# Worked Problems in Nanobody Design: Binding a PLAT Domain-Containing Protein

The target is a PLAT domain-containing protein from Flavobacteriales, an order of bacteria; the sequence used here may be only one domain of it. PLAT domains are typically built as a β-sandwich. The binder is a nanobody, a single antibody domain that meets its target mainly through three loops, CDR1 to CDR3.

Target sequence: MKNLKFVFISFSILLMSCHKHNEATNADITLIEPMEGDTLLFGEELHAEGTIVGDGELHGYSLNMINQTTGETLLTKATSDHAETYSFHEHWVNSVTDTSNVKIIVEVELNHDGDMTSKEINVVCLPQ

Starting binder sequence: EVQLVESGGGLVQAGGSLRLSCVASGITLSDRLLAWYRQPPGNERDWVATIYGDDTFYADSVKGRFTVSRDNAKNTLYLQMNSLEPEDTATYYCWDQLRDIWGQGTLVTVSS

A model of the two together, with the target as the first chain:
Amino acid sequence: MKNLKFVFISFSILLMSCHKHNEATNADITLIEPMEGDTLLFGEELHAEGTIVGDGELHGYSLNMINQTTGETLLTKATSDHAETYSFHEHWVNSVTDTSNVKIIVEVELNHDGDMTSKEINVVCLPQ
Amino acid sequence: EVQLVESGGGLVQAGGSLRLSCVASGITLSDRLLAWYRQPPGNERDWVATIYGDDTFYADSVKGRFTVSRDNAKNTLYLQMNSLEPEDTATYYCWDQLRDIWGQGTLVTVSS
């Protein structure tokens, strides 16, 4: 009981000290897949896989796939969880009806003020 | 606190034009993925337009009639709506994808 209360007090002080400088100022977004300019045949699965690494605590990310030819959003994933690192692996089966440029957009929120950074990759999706 | 506030809705006759505004506070809108949605009376919310950086995308039903844009100096997202039709009657919302934040909406009524 006494030791647990002391540990809570010490933990609180440590967390407060760390959190004053904990927010990210930048992030490194790495897409393992796809590669810029990849071509997907009809029925092939697109894998959007990668990591986001902050220089401090990040305040959420989103992944979007948009068909630039039609404007359709093909896939959306997002989290508001705070972390210093995110990993993602999302997939979508190519079902386009016309040759389409598909843009994969990863956005990450750096802090409470709404500062963000992003990375995009473009692929070509072929119809049947 | 992050807020999005739409304005510019109103009553307009078919064939008319309106410009909607979405003013942001608590975040800078530049380069963000932002969208306009609309909810016709008694229906589900439908996608209208998206902007990401300089790229714009439109639903088929509005393509050629509506233009989404942003003014970074005013921290404002716009939807220019031309050649309005009664089927465009809806409450229009702006949306910030990353924060999953919506505005309160602005009602557009198009009379025939």

Residues are numbered sequentially along each chain, not by an antibody scheme.

The site on the target combines strand residues, among them N64, I66, K103, I105, E107, E109 and E120, with loop residues such as Q68, G71 and H112 to G114. It is therefore mixed: some nonpolar surface, several acidic groups and one prominent lysine.

The starting binder places R32 and L33 from CDR1, Y52, D55 and F57 from CDR2, and Q97, L98 and R99 from CDR3 against this site. Its R32 and R99 form salt bridges with the target's E109, and its D55 forms one with the target's K103.

All structures and outcomes here are computed; none is measured in an experiment. Each variant is built from the parent, the best design so far, and replaces it only if it is predicted to be better.

## 1. T50F

Thinking about T50F, in CDR2, for the binder. Worth it?

Result: Probably not; binding is predicted to fall, and the parent stays. In the parent, the binder's T50 only grazes the target's I66. F50 packs against I66 properly, and the binder's L33 now reaches I66 too. The contacts do not explain the loss: an aromatic ring meets a nonpolar residue, yet the prediction worsens. Added contact alone is no guarantee of a better design.

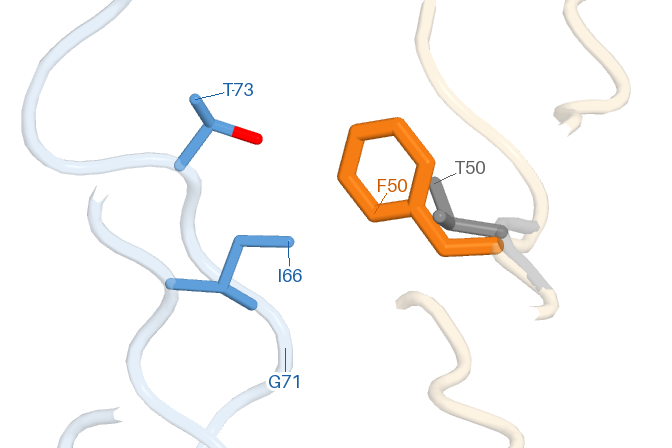
Close-up of T50F, with the old side chain in gray, the new one in orange and the target's I66, G71 and T73 in blue. These views use one predicted model apiece and draw its polar contacts as dashes; the discussion ignores those that don't recur across predictions.

## 2. G53L

Does G53L, also in CDR2, disrupt the binder's association with the target?

Result: No, association is predicted to be promoted, and this variant becomes the new parent. The binder's G53 has no steady contact with the target. L53 makes a slight one with the target's E120, while the neighbouring Y52 gains packing on E107. Leucine adds nonpolar surface where glycine has no side chain, which may help, but contacts this thin explain the gain only in part.

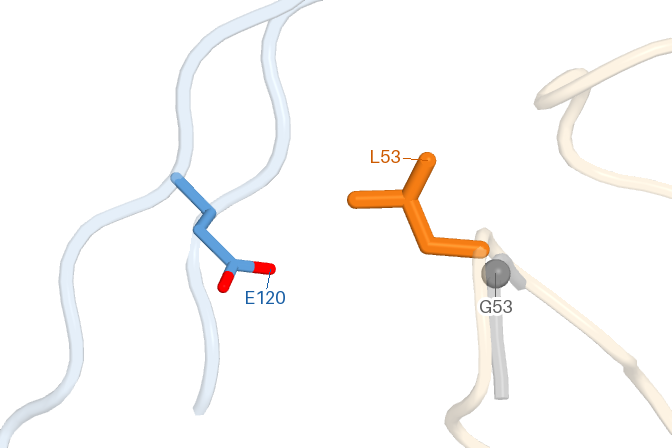
Close-up of G53L, with the target's E120 drawn.

## 3. D55Y

I was wondering whether you might tell me if the D55Y change in CDR2 makes this binder a weaker binder of the target.

Result: Yes, a much weaker binder, by prediction; the parent is kept. The parent's D55 forms a salt bridge with the target's K103, though it also sits near the like-charged E120. With Y55 the modelling settles on no reliable pose, so no new contacts can be read. A likely reason is the lost negative charge: tyrosine is neutral and cannot pair with lysine as aspartate does.

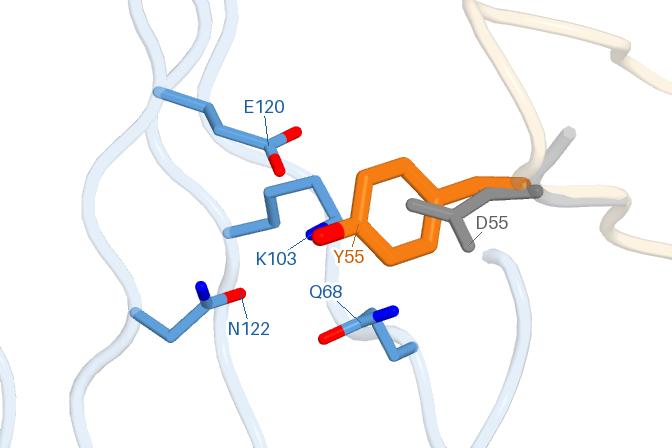
Close-up of D55Y, the variant laid onto the earlier design's pose, with the target's Q68, K103, E120 and N122 drawn.

## 4. D55I

Would the D55I variant bind the target weaker than the parent, or stronger?

Result: Weaker, most likely, and by a large margin; the parent is unchanged. The same salt bridge to the target's K103 is at stake, and again the prediction gives no dependable pose. Isoleucine differs from tyrosine in shape and has no ring, but it too is uncharged. The inference that the acid matters here therefore fits both mutations. Removing the like-charge closeness to E120 does not rescue either one.

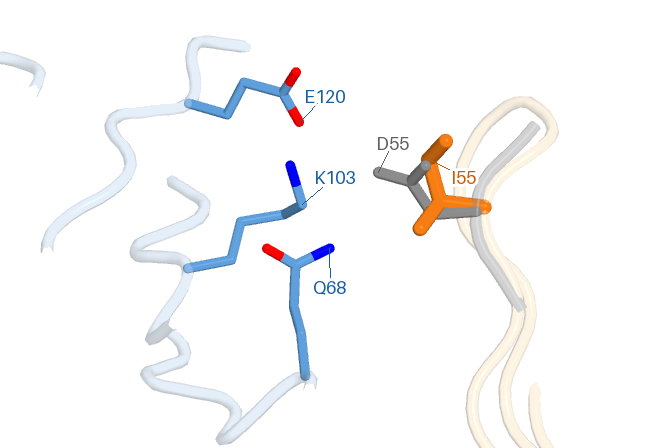
Close-up of D55I, the variant laid onto the earlier design's pose, with the target's Q68, K103 and E120 drawn.

## 5. L33A

Say whether L33A, in CDR1, raises binding.

Result: It doesn't; it is predicted to lower it greatly, so the parent remains. The parent's L33 packs its side chain on the target's N64, and its backbone hydrogen-bonds to the target's E107. Alanine still has a backbone, but its side chain is much smaller. Lost nonpolar bulk is the probable cause, though A33 comes without a trustworthy pose in which to check this.

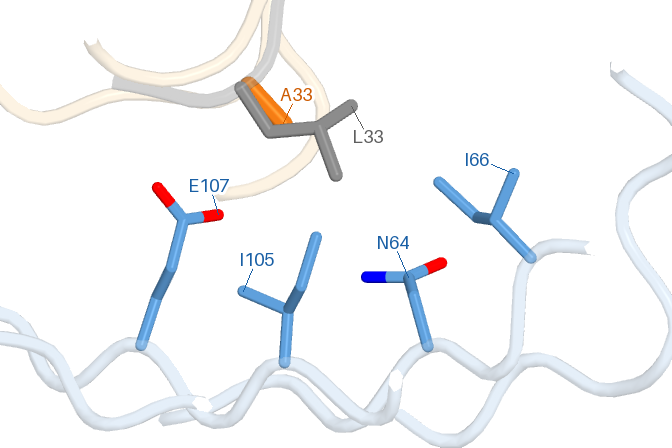
Close-up of L33A, the variant laid onto the earlier design's pose, with the target's N64, I66, I105 and E107 drawn.

## 6. G26K + F57S

Thinking about G26K + F57S for the binder, one mutation in CDR1 and one in CDR2. Worth it?

Result: Probably not; binding is predicted to fall sharply, and the parent carries on. In the parent, G26 lightly touches the target's H112 and D113, while F57 packs on Q68. The variant has no pose firm enough to show what replaces these contacts. Swapping an aromatic ring for a small polar serine plausibly costs packing, but the two mutations arrive together, so the damage cannot be assigned to either.

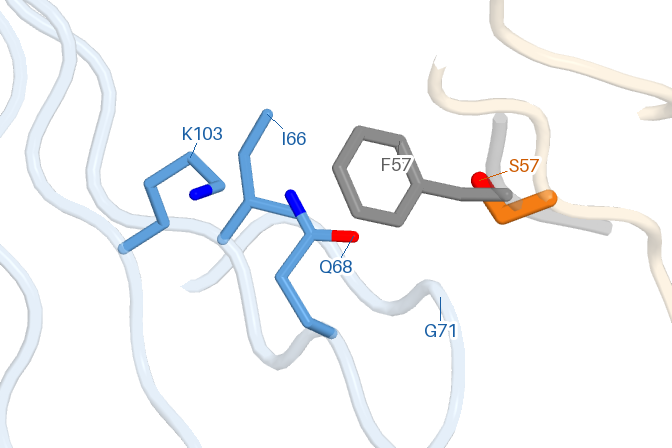
Close-up of F57S, with the target's I66, Q68, G71 and K103 drawn.

## 7. R99G

Does R99G, in CDR3, disrupt the binder's association with the target?

Result: Yes, association is predicted to be severely disrupted; the parent stands. The parent's R99 does several jobs: it packs on the target's E109, forms a salt bridge with it, and its side chain hydrogen-bonds to the backbone of H112. Glycine has no side chain to do any of them, the likely reason for the loss. The predicted pose is too uncertain to yield contacts for G99.

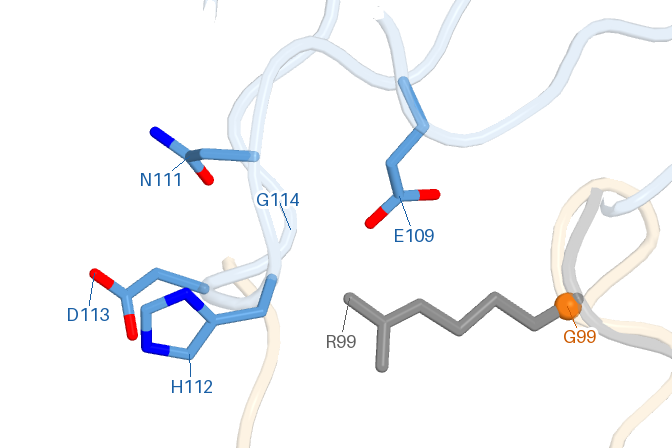
Close-up of R99G, the variant laid onto the earlier design's pose, with the target's E109, N111, H112, D113 and G114 drawn.

## 8. G26H

I was wondering whether you might tell me if the G26H change in CDR1 makes this binder a weaker binder of the target.

Result: Not weaker, just about equivalent, by prediction; the parent is retained. H26 makes the same marginal contact with the target's H112 and D113 that G26 makes. Elsewhere, the binder's Y52 loses its packing on E107, without a visible penalty. The position seems to lie at the edge of the interface, where a larger side chain finds little to hold.

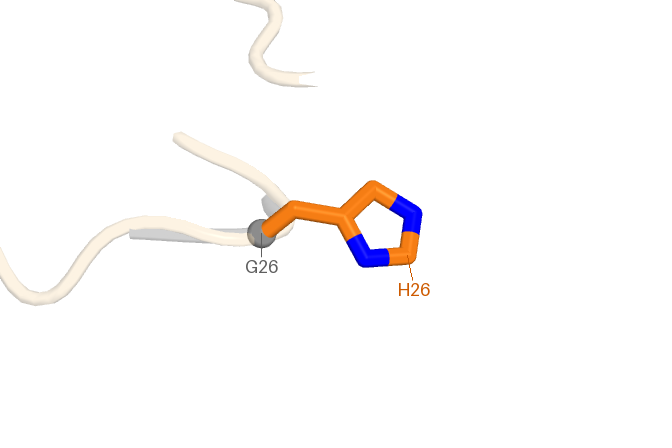
Close-up of G26H, with no target residue close enough to be drawn.

## 9. Y52F + Q97N

Would the Y52F + Q97N variant, changed in CDR2 and CDR3, bind the target weaker than the parent, or stronger?

Result: Stronger, most likely, and by a large margin; it becomes the new parent. Y52 packs on the target's I105, E107, S118 and E120 and hydrogen-bonds to S118. F52 keeps only the packing on I105 and S118. N97 keeps Q97's hydrogen bonds to S62 and N64 but not its packing on N64. The binder's L98 gains contact with G60, while R99 no longer packs on E109. The contact list is mostly shorter, so it does not explain the gain, and the two mutations cannot be credited separately.

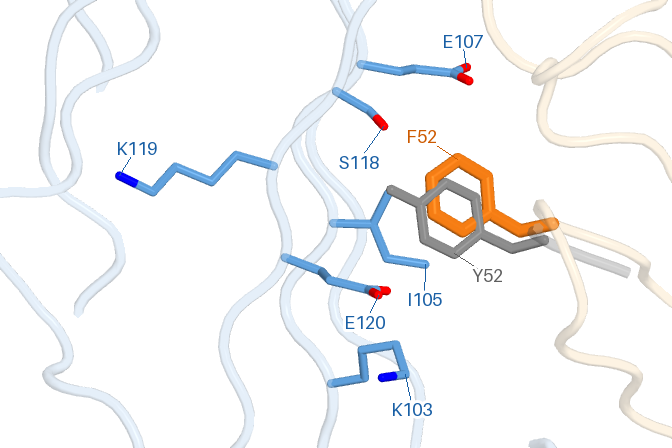
Close-up of Y52F, with the target's K103, I105, E107, S118, K119 and E120 drawn.

## 10. L53A

Say whether L53A, in CDR2, raises binding.

Result: It doesn't; it is predicted to lower it, and the parent holds. L53 brushes the target's S118, and A53 has no steady contact. The binder's F52 and N97 both pick up contacts with E107, but R32 loses packing on M116 and L98 loses G60. Reduced nonpolar bulk at position 53 may be to blame, which agrees with the earlier gain from glycine to leucine.

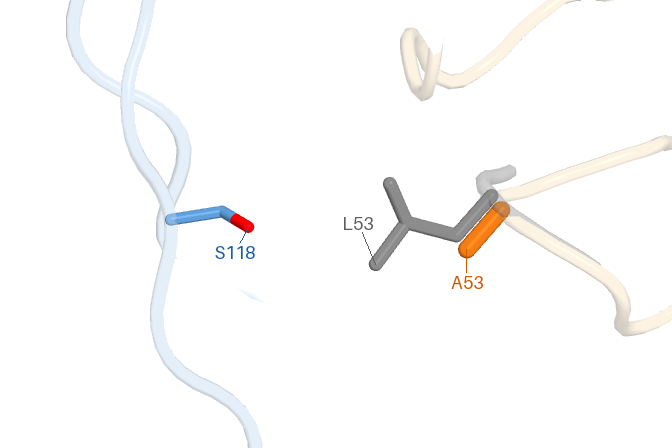
Close-up of L53A, with the target's S118 drawn.

## 11. R32L + R99L

Thinking about R32L + R99L for the binder, in CDR1 and CDR3. Worth it?

Result: Probably not; a large fall in binding is predicted, and the parent is kept. Both arginines form salt bridges with the target's E109 and hydrogen-bond to loop backbone, R32 at G114 and R99 at H112. In the variant the binder adopts a different pose: L32 just touches N64 and E107, and L99 packs on Q68. Losing two positive charges that face an acid is a reasonable explanation, but this pair does not show how much each arginine matters.

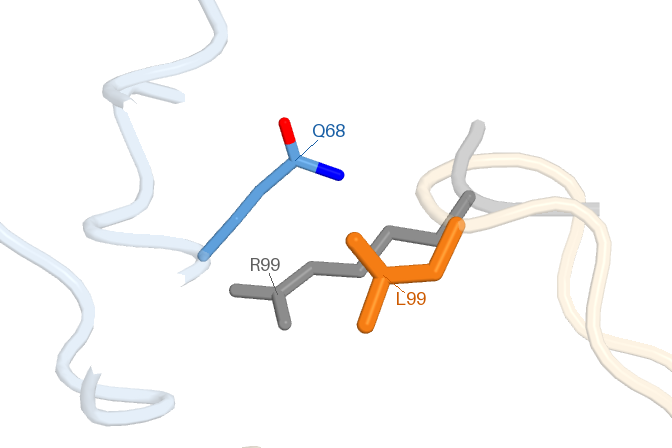
Close-up of R99L, the old binder laid onto the new pose, with the target's Q68 drawn.

## 12. R99L

Does R99L on its own disrupt the binder's association with the target?

Result: Yes, strong disruption is predicted, and the parent does not change. With R32 intact, losing R99 is still enough to shift the pose. L99 packs on the target's G71 instead of pairing with E109. Leucine has bulk that glycine lacks, yet both replacements fail in the prediction, so the inference is that this position needs arginine's charge and polarity, not mere size.

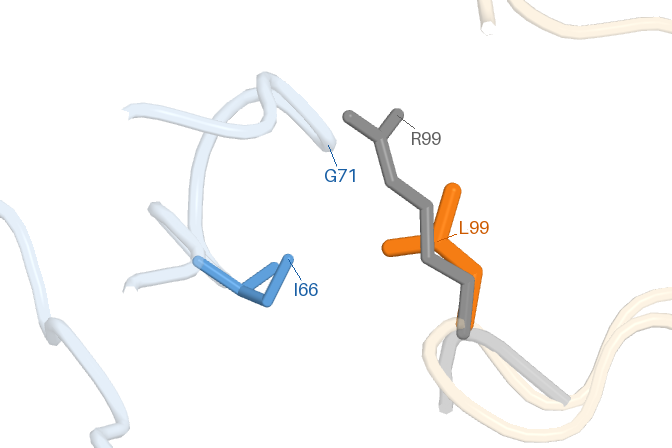
Close-up of R99L, the old binder laid onto the new pose, with the target's I66 and G71 drawn.

## 13. Y58T

I was wondering whether you might tell me if the Y58T change in CDR2 makes this binder a weaker binder of the target.

Result: Not weaker, roughly equivalent by prediction; the parent is not replaced. Y58 has only a passing contact with the target's T70, and T58 has the same. With so little contact at stake, exchanging a large aromatic side chain for a small polar one probably changes little.

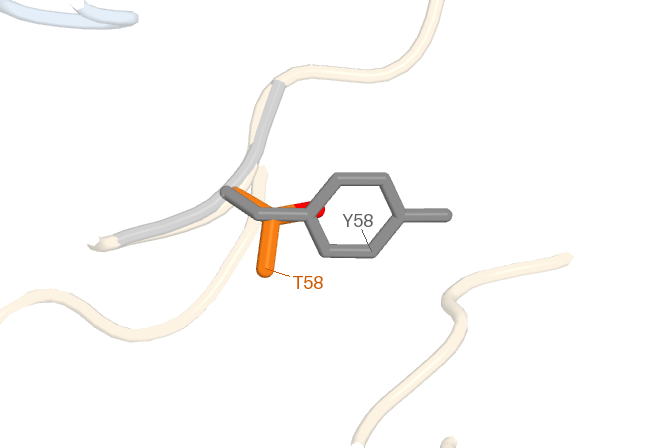
Close-up of Y58T, with no target residue close enough to be drawn.

## 14. L98N

Would the L98N variant, changed in CDR3, bind the target weaker than the parent, or stronger?

Result: Weaker, most likely, and by a wide margin; the parent survives. L98 packs on the target's G60, Y61, S62, E107 and E109. N98 exchanges that broad contact for a hydrogen bond to S62 and packing on M116, while the binder's F52 gains E107. The probable reason is that a polar amide is a poor substitute for leucine's nonpolar surface.

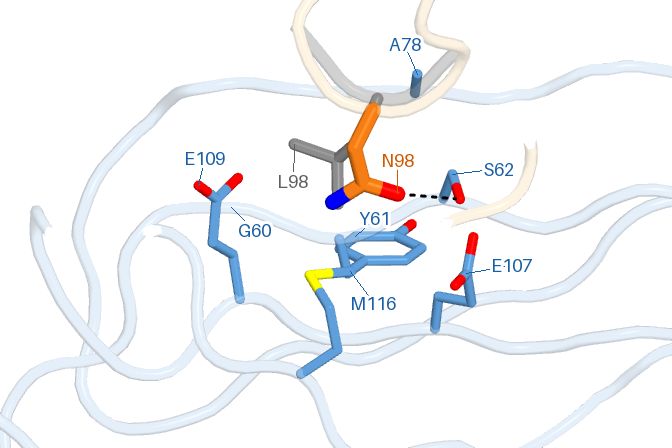
Close-up of L98N, with the target's G60, Y61, S62, A78, E107, E109 and M116 drawn.

## 15. L98R

Say whether L98R raises binding.

Result: It doesn't; it is predicted to lower it greatly, leaving the parent in place. The target's E107 and E109 lie beside L98, so a positive charge looks tempting. Yet no credible pose emerges, and no new salt bridge can be claimed. As with asparagine, leucine's compact nonpolar side chain is gone, which is the likelier cause.

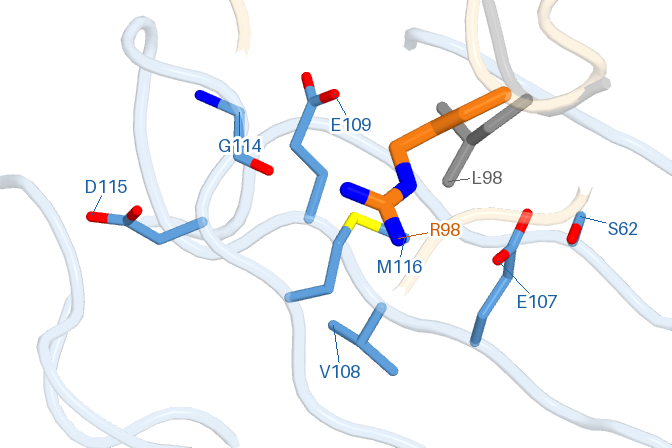
Close-up of L98R, the variant laid onto the earlier design's pose, with the target's S62, E107, V108, E109, G114, D115 and M116 drawn.

## 16. N97G + L98H

Thinking about N97G + L98H for the binder, two neighbours in CDR3. Worth it?

Result: Probably not; binding is predicted to drop heavily, and the parent continues. The parent's N97 hydrogen-bonds to the target's S62 and N64, and L98 provides the broad packing next door. Glycine cannot make side-chain hydrogen bonds, and histidine is more polar than leucine. Either loss could contribute, but the pair cannot be separated, and the pose is too doubtful to help.

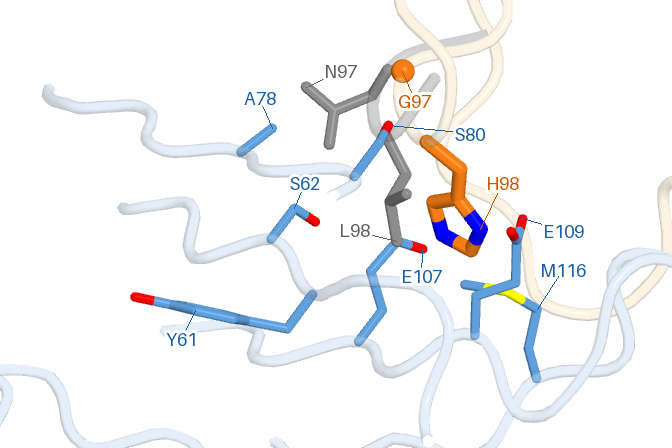
Close-up of N97G + L98H, the variant laid onto the earlier design's pose, with the target's Y61, S62, A78, S80, E107, E109 and M116 drawn.

## 17. T28D + L98Y

Does T28D + L98Y, in CDR1 and CDR3, disrupt the binder's association with the target?

Result: Yes, major disruption is predicted, and the parent persists. T28 hydrogen-bonds to the backbone of the target's D113 through both its backbone and its side chain. In the variant the pose changes: D28 merely skims T73, while Y98 packs on I66 and I105 and its backbone hydrogen-bonds to K103. An added acid near D113 may be unwelcome, but the shares of the two mutations are unknown.

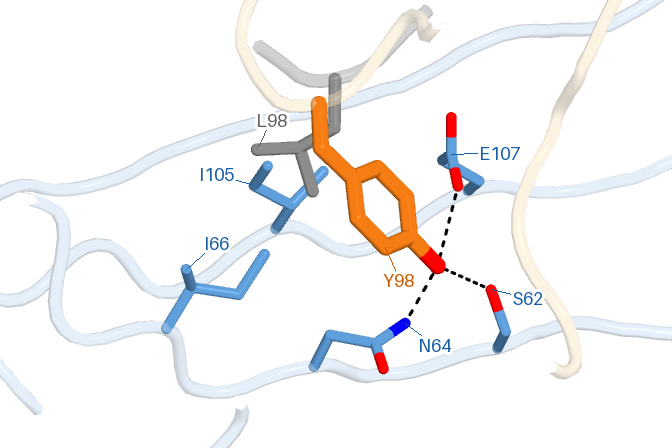
Close-up of L98Y, the old binder laid onto the new pose, with the target's S62, N64, I66, I105 and E107 drawn.

## 18. F57W

I was wondering whether you might tell me if the F57W change in CDR2 makes this binder a weaker binder of the target.

Result: Not weaker; stronger, in fact, by prediction, and it becomes the new parent. F57 packs on the target's I66, Q68 and G71. W57 keeps all three and adds K103, while the binder's L98 gains M116. Tryptophan's larger aromatic surface is the likely reason.

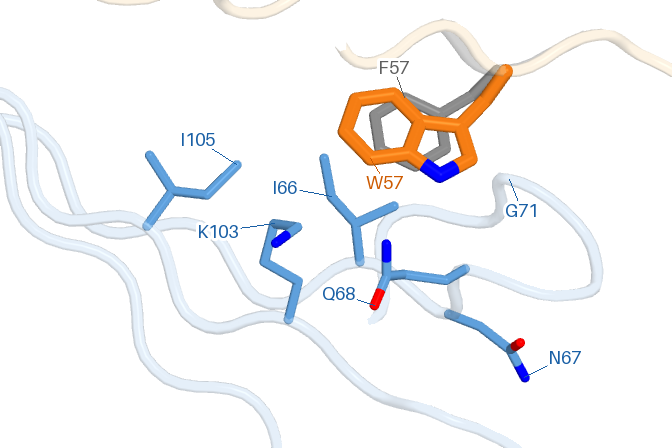
Close-up of F57W, with the target's I66, N67, Q68, G71, K103 and I105 drawn.

## The overall best design

The best design is the F57W variant, which also carries G53L, Y52F and Q97N. It is predicted to be far better than the starting binder, with a confidently modelled interface.

Final binder sequence: EVQLVESGGGLVQAGGSLRLSCVASGITLSDRLLAWYRQPPGNERDWVATIFLDDTWYADSVKGRFTVSRDNAKNTLYLQMNSLEPEDTATYYCWDNLRDIWGQGTLVTVSS

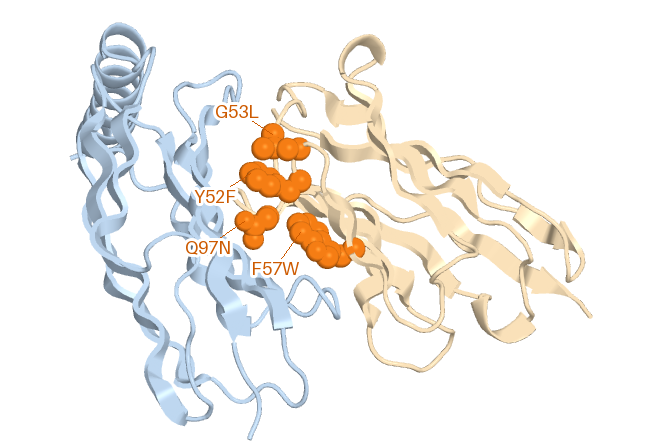
The whole final complex, with the target in pale blue, the binder in pale orange and the side chains that differ from the start as orange spheres.

## What this target wants from a binder

The predictions favor charge pairing at two points. Position 55 wants an acid to meet the target's K103; neutral tyrosine and isoleucine both fail. Position 99 wants arginine to meet E109 and the nearby loop backbone; glycine and leucine both fail. R32 also pairs with E109, but it is tested only alongside a change at R99, so its own weight is unknown.

Between these charges, the predictions favor nonpolar packing. Position 98 wants leucine: asparagine and arginine each fail alone, and histidine and tyrosine fail in pairs. Position 33 wants more bulk than alanine. Position 57 favors a large aromatic, with tryptophan ahead of phenylalanine; serine fails there, though only alongside G26K. Position 53 favors leucine over glycine or alanine, despite its slight contact.

Phenylalanine at 52 with asparagine at 97 is a favorable pair whose credit stays shared. Positions 26 and 58 tolerate the single changes tried, G26H and Y58T, and offer little to gain from them. The main things to avoid are removing the charges at 55 and 99, putting polar or charged groups at 98, and assuming that extra contact must help, as T50F shows.